# Fitting a nanobody to a bacterial cytoplasmic protein

A phenylalanine sits beside a methionine in a loop of the target, a bacterial cytoplasmic protein or one domain of it. Together with neighboring helices, this loop forms the site considered here. All structures and outcomes below are computed, not measured.

Target sequence: MEKKVALFAFNGDPMCFVHVLLNALDMQTRGYNVKLVIEGSATRLIKTLAEPGAMFGELYQKVKQAGLIDAVCQACSAKMGTLQDAEAQGLPLNREMSGHPSMGHYRDEGYEIITF

Starting nanobody: QVQLQESGGGLVQAGGSLRLSCAASGRTSGIIEIAWFRQTPGKEREFVAAIYSLGGITLYADSVKGRLTISRGNAKNTVSLQMNVLKPDDTAVYYCAAVAAEDGEFTEYWGQGTQVTVSS

Modelled complex:
Amino acid sequence: MEKKVALFAFNGDPMCFVHVLLNALDMQTRGYNVKLVIEGSATRLIKTLAEPGAMFGELYQKVKQAGLIDAVCQACSAKMGTLQDAEAQGLPLNREMSGHPSMGHYRDEGYEIITF
Amino acid sequence: QVQLQESGGGLVQAGGSLRLSCAASGRTSGIIEIAWFRQTPGKEREFVAAIYSLGGITLYADSVKGRLTISRGNAKNTVSLQMNVLKPDDTAVYYCAAVAAEDGEFTEYWGQGTQVTVSS
Repeated sequence: MEKKVALFAFNGDPMCFVHVLLNALDMQTRGYNVKLVIEGSATRLIKTLAEPGAMFGELYQKVKQAGLIDAVCQACSAKMGTLQDAEAQGLPLNREMSGHPSMGHYRDEGYEIITF
Repeated sequence: QVQLQESGGGLVQAGGSLRLSCAASGRTSGIIEIAWFRQTPGKEREFVAAIYSLGGITLYADSVKGRLTISRGNAKNTVSLQMNVLKPDDTAVYYCAAVAAEDGEFTEYWGQGTQVTVSS
């Protein structure tokens, strides 16, 4: 049975977010079907982690290249001023539930929800 | 208070191998990443490889993937960079760096560097 997890990162604290990135990669290496959803104040980190020389920038790029980022909250990105950064990076902006990603959608698809 | 000491640099023929070591001391409990960077004169430092405390996750720059291997060393708080099939383009000063979580912030620490020279 494939293990399916959706990791919802709400917290804009880089210490918390780094652990979300590490867990996403670790779960993938264990054979999990992993989807990362960037939400809330964490959407501000899209800009800072993409800057040249950013602390943990290589980790962020690895996660993106692995295709793990399934959704970025469009409403939250607009609020945090990172909507253009998300677009420039080709990130999958999601607004299906009044401008936000839906946890219910992932549950309907058989994903376990883990929030950070 | 984290100190990093590199060792293992030197001169090697193209196609050869070299093993670098980085030993961390001091307040090491908060270290979440140990990484290698390299720098040639007149260029910016280039990321080479990193290893994380969680799950032993490793990252590699595309330029070194498949030739260099980062791993934990035999001694506690030691990280090794095994460098195989070396090319003249790998000539650089190699720096060990660590990122530690301290007082709710991340702090970067850097070693002094070790020279690797690959002759053709």

Residues are numbered sequentially along each chain, not by an antibody scheme. Each mutant is made from, and compared with, the best design so far, called the reference. Mutations are always in the nanobody.

## Ala101→Val

This mutant scores below the starting design. Ala101, in CDR3, rests against the target's Met15. Valine adds two methyl groups, which may crowd the loop, but the mutant yields no reliable model of the complex in which to check this.

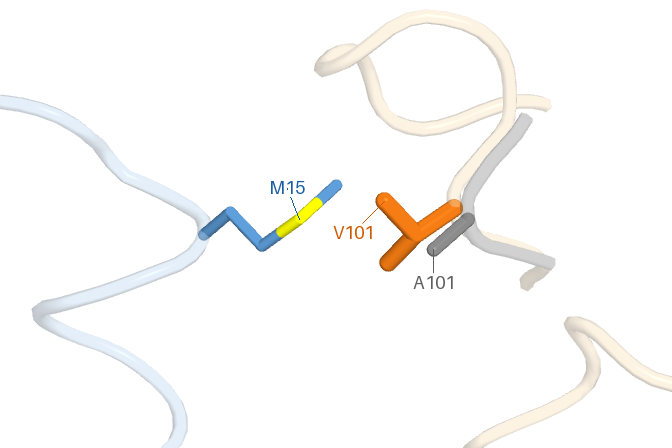
Ala101→Val near target Met15, overlaid on the earlier design's pose, with the old side chain gray, the new one orange and target residues blue. Each close-up shows one of several predicted models, with close polar atoms joined by dashes; the discussion ignores those that don't recur across predictions.

## Tyr52→Leu

The calculation strongly disfavors leucine here. Tyr52, in CDR2, lies against the target's Leu22, Phe56 and Leu59, bridging helix and loop. With leucine, the nanobody cannot be placed with confidence. Hydrophobicity alone seems a poor substitute for a broad, flat ring.

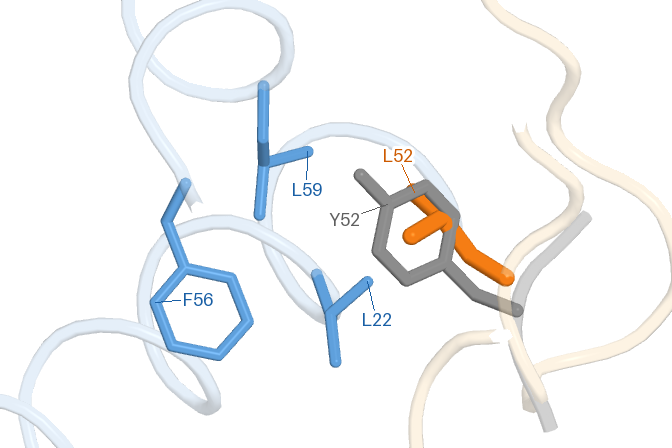
Tyr52→Leu with target Leu22, Phe56 and Leu59.

## Phe106→Met

Methionine scores below the reference. In CDR3, Phe106 nestles among the target's Pro14, Met15, Val18, Met55 and Phe56. The mutant's position on the target is uncertain, but a flexible chain plausibly fills this nonpolar hollow less well than a rigid ring.

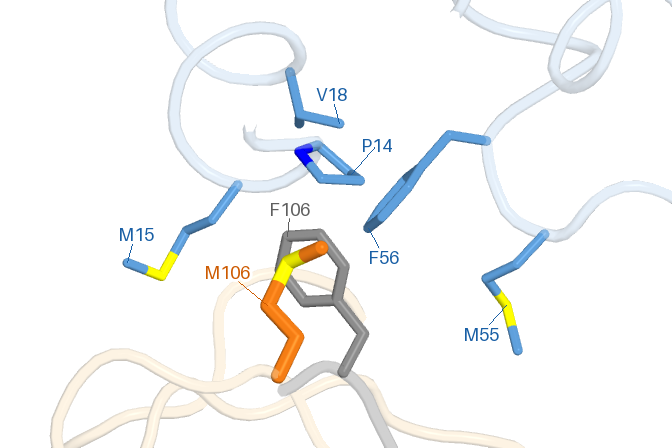
Phe106→Met with target Pro14, Met15, Val18, Met55 and Phe56.

## Glu108→Asp

This mutation is disfavored. Glu108, in CDR3, leans on the target's Met55, presumably through its methylene groups. Aspartate keeps the charge but is one methylene shorter. No dependable pose emerges, so lost reach is only a possible explanation.

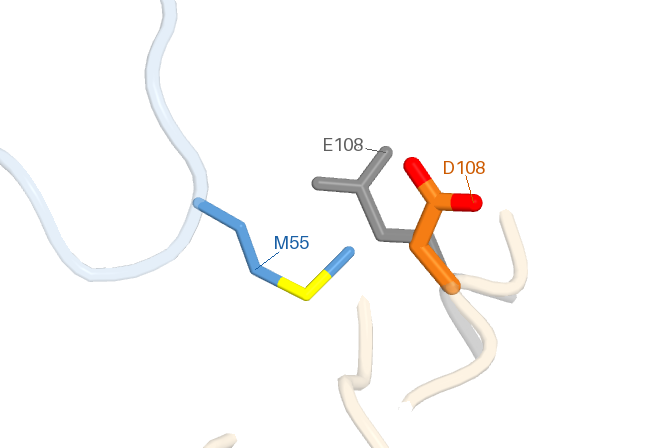
Glu108→Asp beside target Met55.

## Glu108→Arg

Arginine scores above the reference and is carried forward. Like glutamate, it lies against the target's Met55, and the nanobody's Ile32 now also meets target Leu22. No salt bridge appears. The longer aliphatic stem may cover methionine better, although a contribution from the reversed charge cannot be excluded.

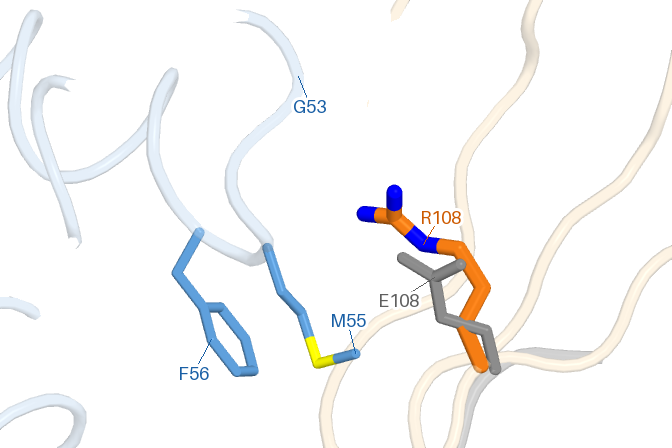
Glu108→Arg with target Gly53, Met55 and Phe56.

## Leu59→Lys

The mutant falls far below the reference, which now carries Arg108. The nanobody's Leu59, in CDR2, contacts Glu58, Leu59 and Lys62 on a target helix. Lysine might pair with Glu58, but it also brings positive charge toward Lys62. That repulsion is a conjecture, since no trustworthy complex is predicted.

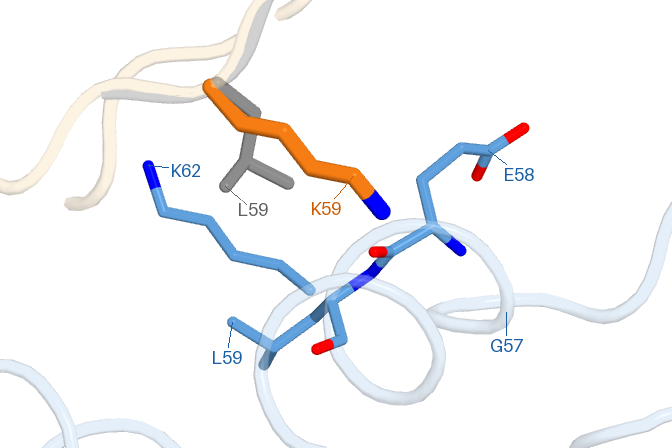
Leu59→Lys overlaid on the earlier design's pose, with target Gly57, Glu58, Leu59 and Lys62.

## Arg108→Ser

Serine is strongly disfavored by the calculation. It only grazes the target's Met55, against which arginine rests, and the contact between nanobody Ile32 and target Leu22 disappears. Taken with the aspartate result, this suggests that position 108 needs length.

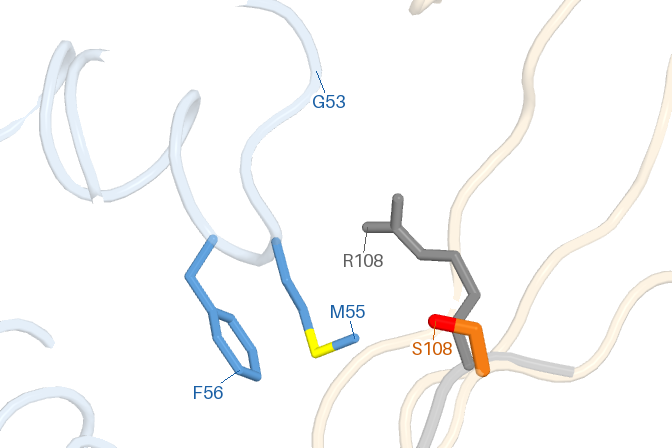
Arg108→Ser with target Gly53, Met55 and Phe56.

## Ile57→Ala

This mutant scores far below the reference. Ile57, in CDR2, spans the target's Leu22, Leu25 and Asp26, whereas alanine scarcely reaches Leu22.

Other contacts rearrange. The nanobody's Ile32 shifts from target Leu22 to Met15, its Leu54 shifts from Asn23 to His19, and its Ala101 leaves Met15. A new salt bridge between nanobody Asp62 and target Lys62 apparently cannot make up for the lost packing.

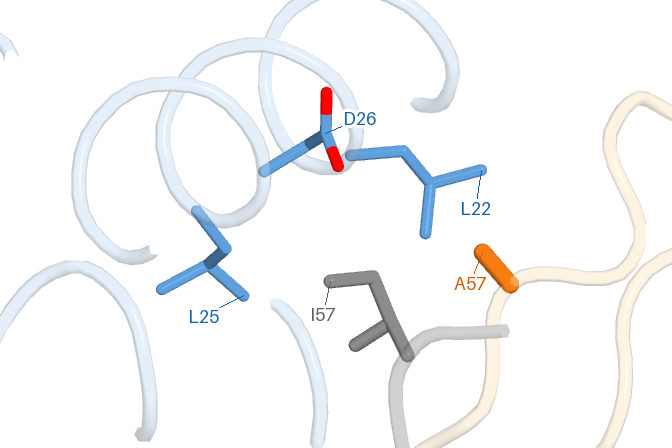
Ile57→Ala with target Leu22, Leu25 and Asp26.

## Tyr52→Ser

The calculation strongly disfavors serine. It retains a hydroxyl but lacks the ring that covers the target's Leu22, Phe56 and Leu59, and no reliable pose results. Since neither a small polar residue nor leucine replaces tyrosine, the ring itself is probably what matters.

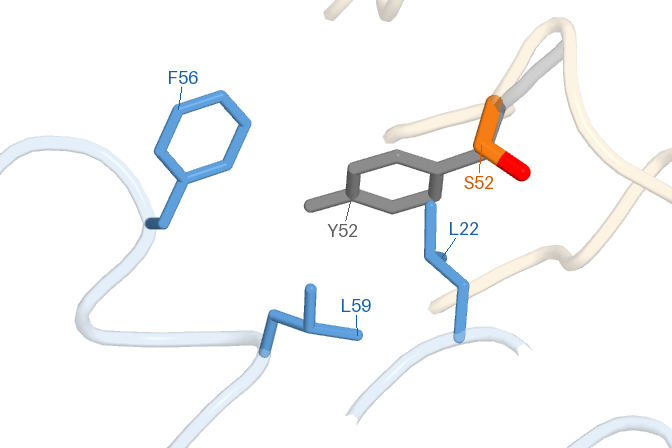
Tyr52→Ser overlaid on the earlier design's pose, with target Leu22, Phe56 and Leu59.

## Leu54→Ile

Isoleucine scores about level with the reference, which keeps its leucine. Leu54, in CDR2, touches the target's Leu22 and Asn23. Its isomer holds on to Leu22 and exchanges Asn23 for His19, so this spot seems to tolerate either branching pattern.

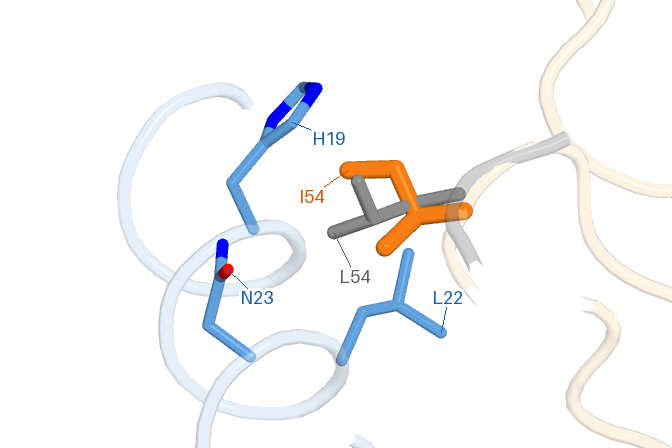
Leu54→Ile with target His19, Leu22 and Asn23.

## Val99→Trp/Phe106→Trp

The double mutant scores below the reference. Trp99, in CDR3, keeps valine's contacts with the target's Met55 and Phe56. Trp106 retains Met15, Met55 and Phe56 but misses Pro14 and Val18.

Meanwhile, the nanobody's Arg108 leaves Met55, its Ile32 gains Val18, and its Glu33 comes close to the similarly charged target Glu58. Two indoles may overfill the space around the target loop, though neither mutation can be blamed individually.

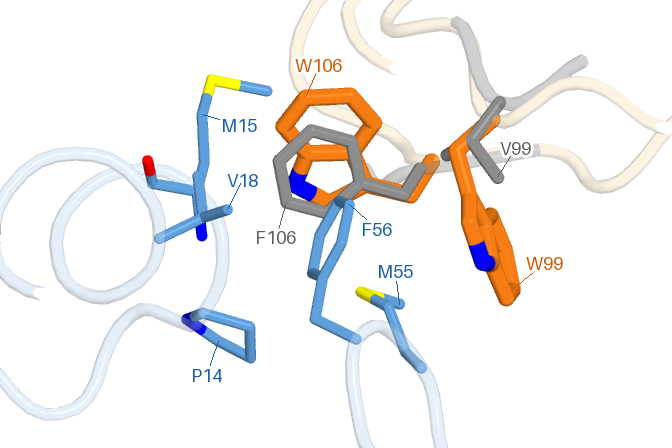
Val99→Trp/Phe106→Trp with target Pro14, Met15, Val18, Met55 and Phe56.

## Ile57→Glu

Glutamate scores far below isoleucine. It still touches the target's Leu22, but loses Leu25 and sets a negative charge near Asp26. The nanobody's Leu54 also loses Leu22 and Asn23, while its Ile32 moves from Leu22 to Met15. Repulsion probably adds to the cost of poorer hydrophobic packing already suggested by alanine.

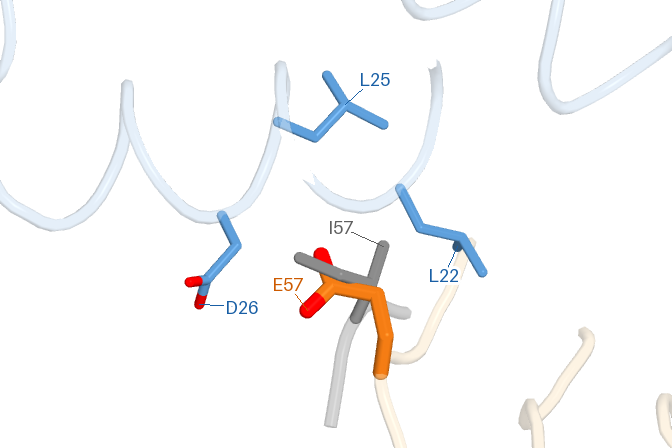
Ile57→Glu with target Leu22, Leu25 and Asp26.

## Val99→Leu

Leucine is disfavored by the calculation. It meets the target's Met55 and Phe56 just as valine does, so its own partners do not explain the result. Elsewhere, nanobody Arg108 trades its packing against Met55 for a hydrogen bond to that residue's backbone, and nanobody Ile32 exchanges target Leu22 for Val18. Leucine's shape may unsettle its neighbors.

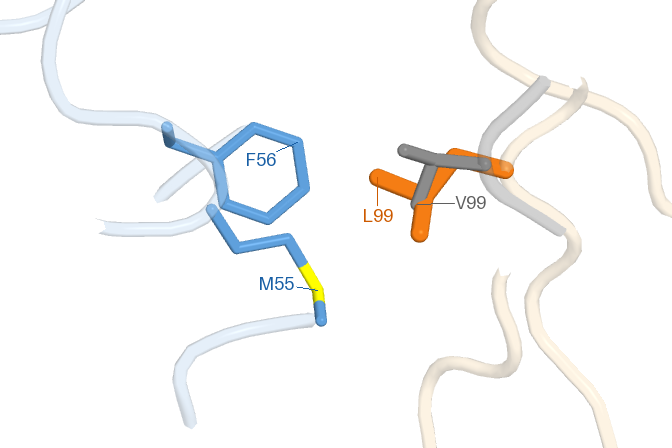
Val99→Leu with target Met55 and Phe56.

## Ile32→Trp/Val99→Ile

This pair is favored and becomes the reference. In CDR1, Ile32 touches the target's Leu22 and Phe56. Tryptophan gives up Leu22, keeps Phe56 and extends across Met15, Val18 and His19, while Ile99 preserves valine's contacts with Met55 and Phe56.

The nanobody's Leu54, Ala101 and Phe106 lose target Asn23, Met15 and Val18, respectively. The indole's broad coverage could outweigh these losses, but the two mutations are not tested separately, so the credit belongs to the pair.

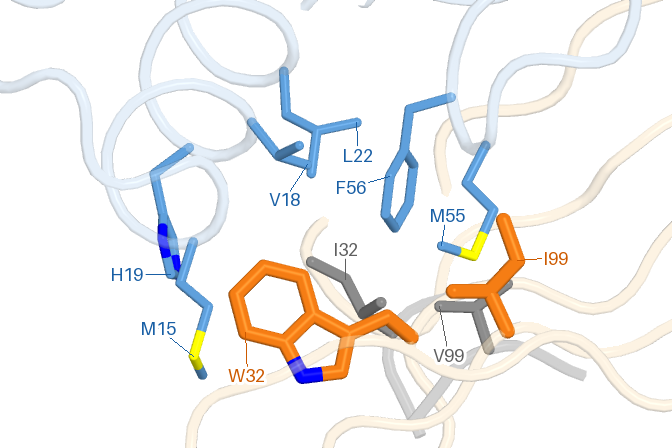
Ile32→Trp/Val99→Ile with target Met15, Val18, His19, Leu22, Met55 and Phe56.

## Ile99→Lys/Phe106→Leu

Together, these mutations score far below the reference. Ile99 and Phe106 both contact the target's Met55 and Phe56, and Phe106 also reaches Pro14 and Met15. The mutant has no credible pose. Placing a charge against this nonpolar surface, removing the ring, or both could be responsible.

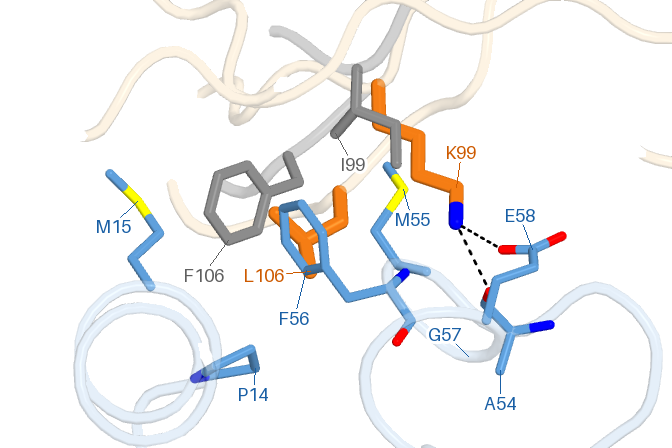
Ile99→Lys/Phe106→Leu with target Pro14, Met15 and the stretch from Ala54 to Glu58.

## Ile99→Leu

The calculation strongly disfavors this exchange of isomers. Leucine still contacts the target's Met55 and Phe56, but nanobody Trp32 loses Phe56 and nanobody Arg108 loses its packing on Met55. Leucine thus scores below both valine and isoleucine. Those residues branch at the β-carbon, which may let them fit without displacing adjacent side chains.

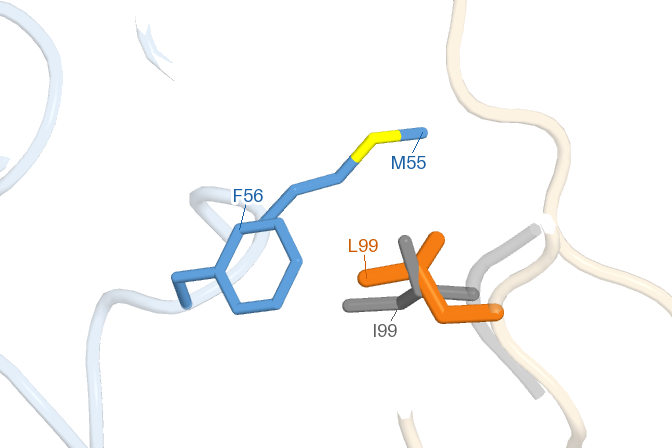
Ile99→Leu with target Met55 and Phe56.

## Leu59→Asn

Asparagine scores above the reference and is retained. By this stage, the nanobody's Leu59 contacts the target's Leu59 and Lys62. Asparagine keeps Lys62, lets go of target Leu59 and forms a hydrogen bond to the backbone of Glu58.

The nanobody's Thr58 adds a backbone hydrogen bond to Lys62, and its Phe106 regains target Val18, although its Ile57 loses Leu22. A short, neutral amide seems to suit this polar patch, supplying a hydrogen bond without lysine's length or charge.

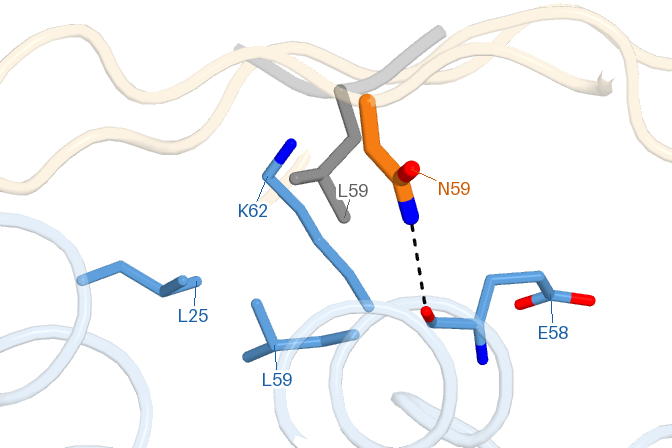
Leu59→Asn with target Leu25, Glu58, Leu59 and Lys62.

## The resulting design

The best design combines Ile32→Trp/Leu59→Asn/Val99→Ile/Glu108→Arg. It scores far above the starting nanobody, and its interface is predicted with confidence.

Final nanobody: QVQLQESGGGLVQAGGSLRLSCAASGRTSGIWEIAWFRQTPGKEREFVAAIYSLGGITNYADSVKGRLTISRGNAKNTVSLQMNVLKPDDTAVYYCAAIAAEDGEFTRYWGQGTQVTVSS

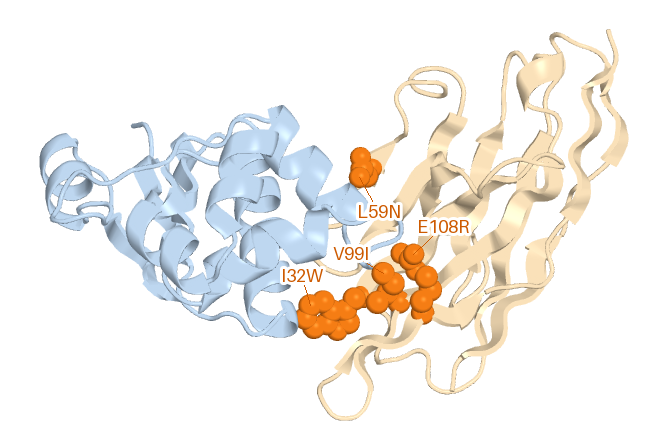
The whole final complex, with the target pale blue, the nanobody pale orange and side chains that differ from the start shown as orange spheres.

## What the target wants from a binder

The predictions favor close, nonpolar coverage of the target's Met55 and Phe56 and the adjoining helical surfaces. Aromatic side chains carry much of this interface: the nanobody's Tyr52 lies over Leu22, Phe56 and Leu59, and its Phe106 reaches from the loop to Pro14, Met15 and Val18. Trp32, favored in combination with Ile99, extends the coverage to His19.

Around these rings, the calculation prefers a β-branched hydrophobic residue at nanobody position 99, a long side chain such as arginine at 108, and isoleucine at 57. Position 54 accepts leucine or isoleucine, and alanine is preferred to valine at 101. Beside the target's Glu58 and Lys62, a neutral hydrogen-bonding residue is favored at nanobody position 59.

The predictions argue against removing the rings at 52 and 106, shortening 57 or 108, placing leucine at 99, or using tryptophan at both 99 and 106. They also disfavor charges that approach their like on the target, as glutamate at 57 does near Asp26 and lysine at 59 may do near Lys62.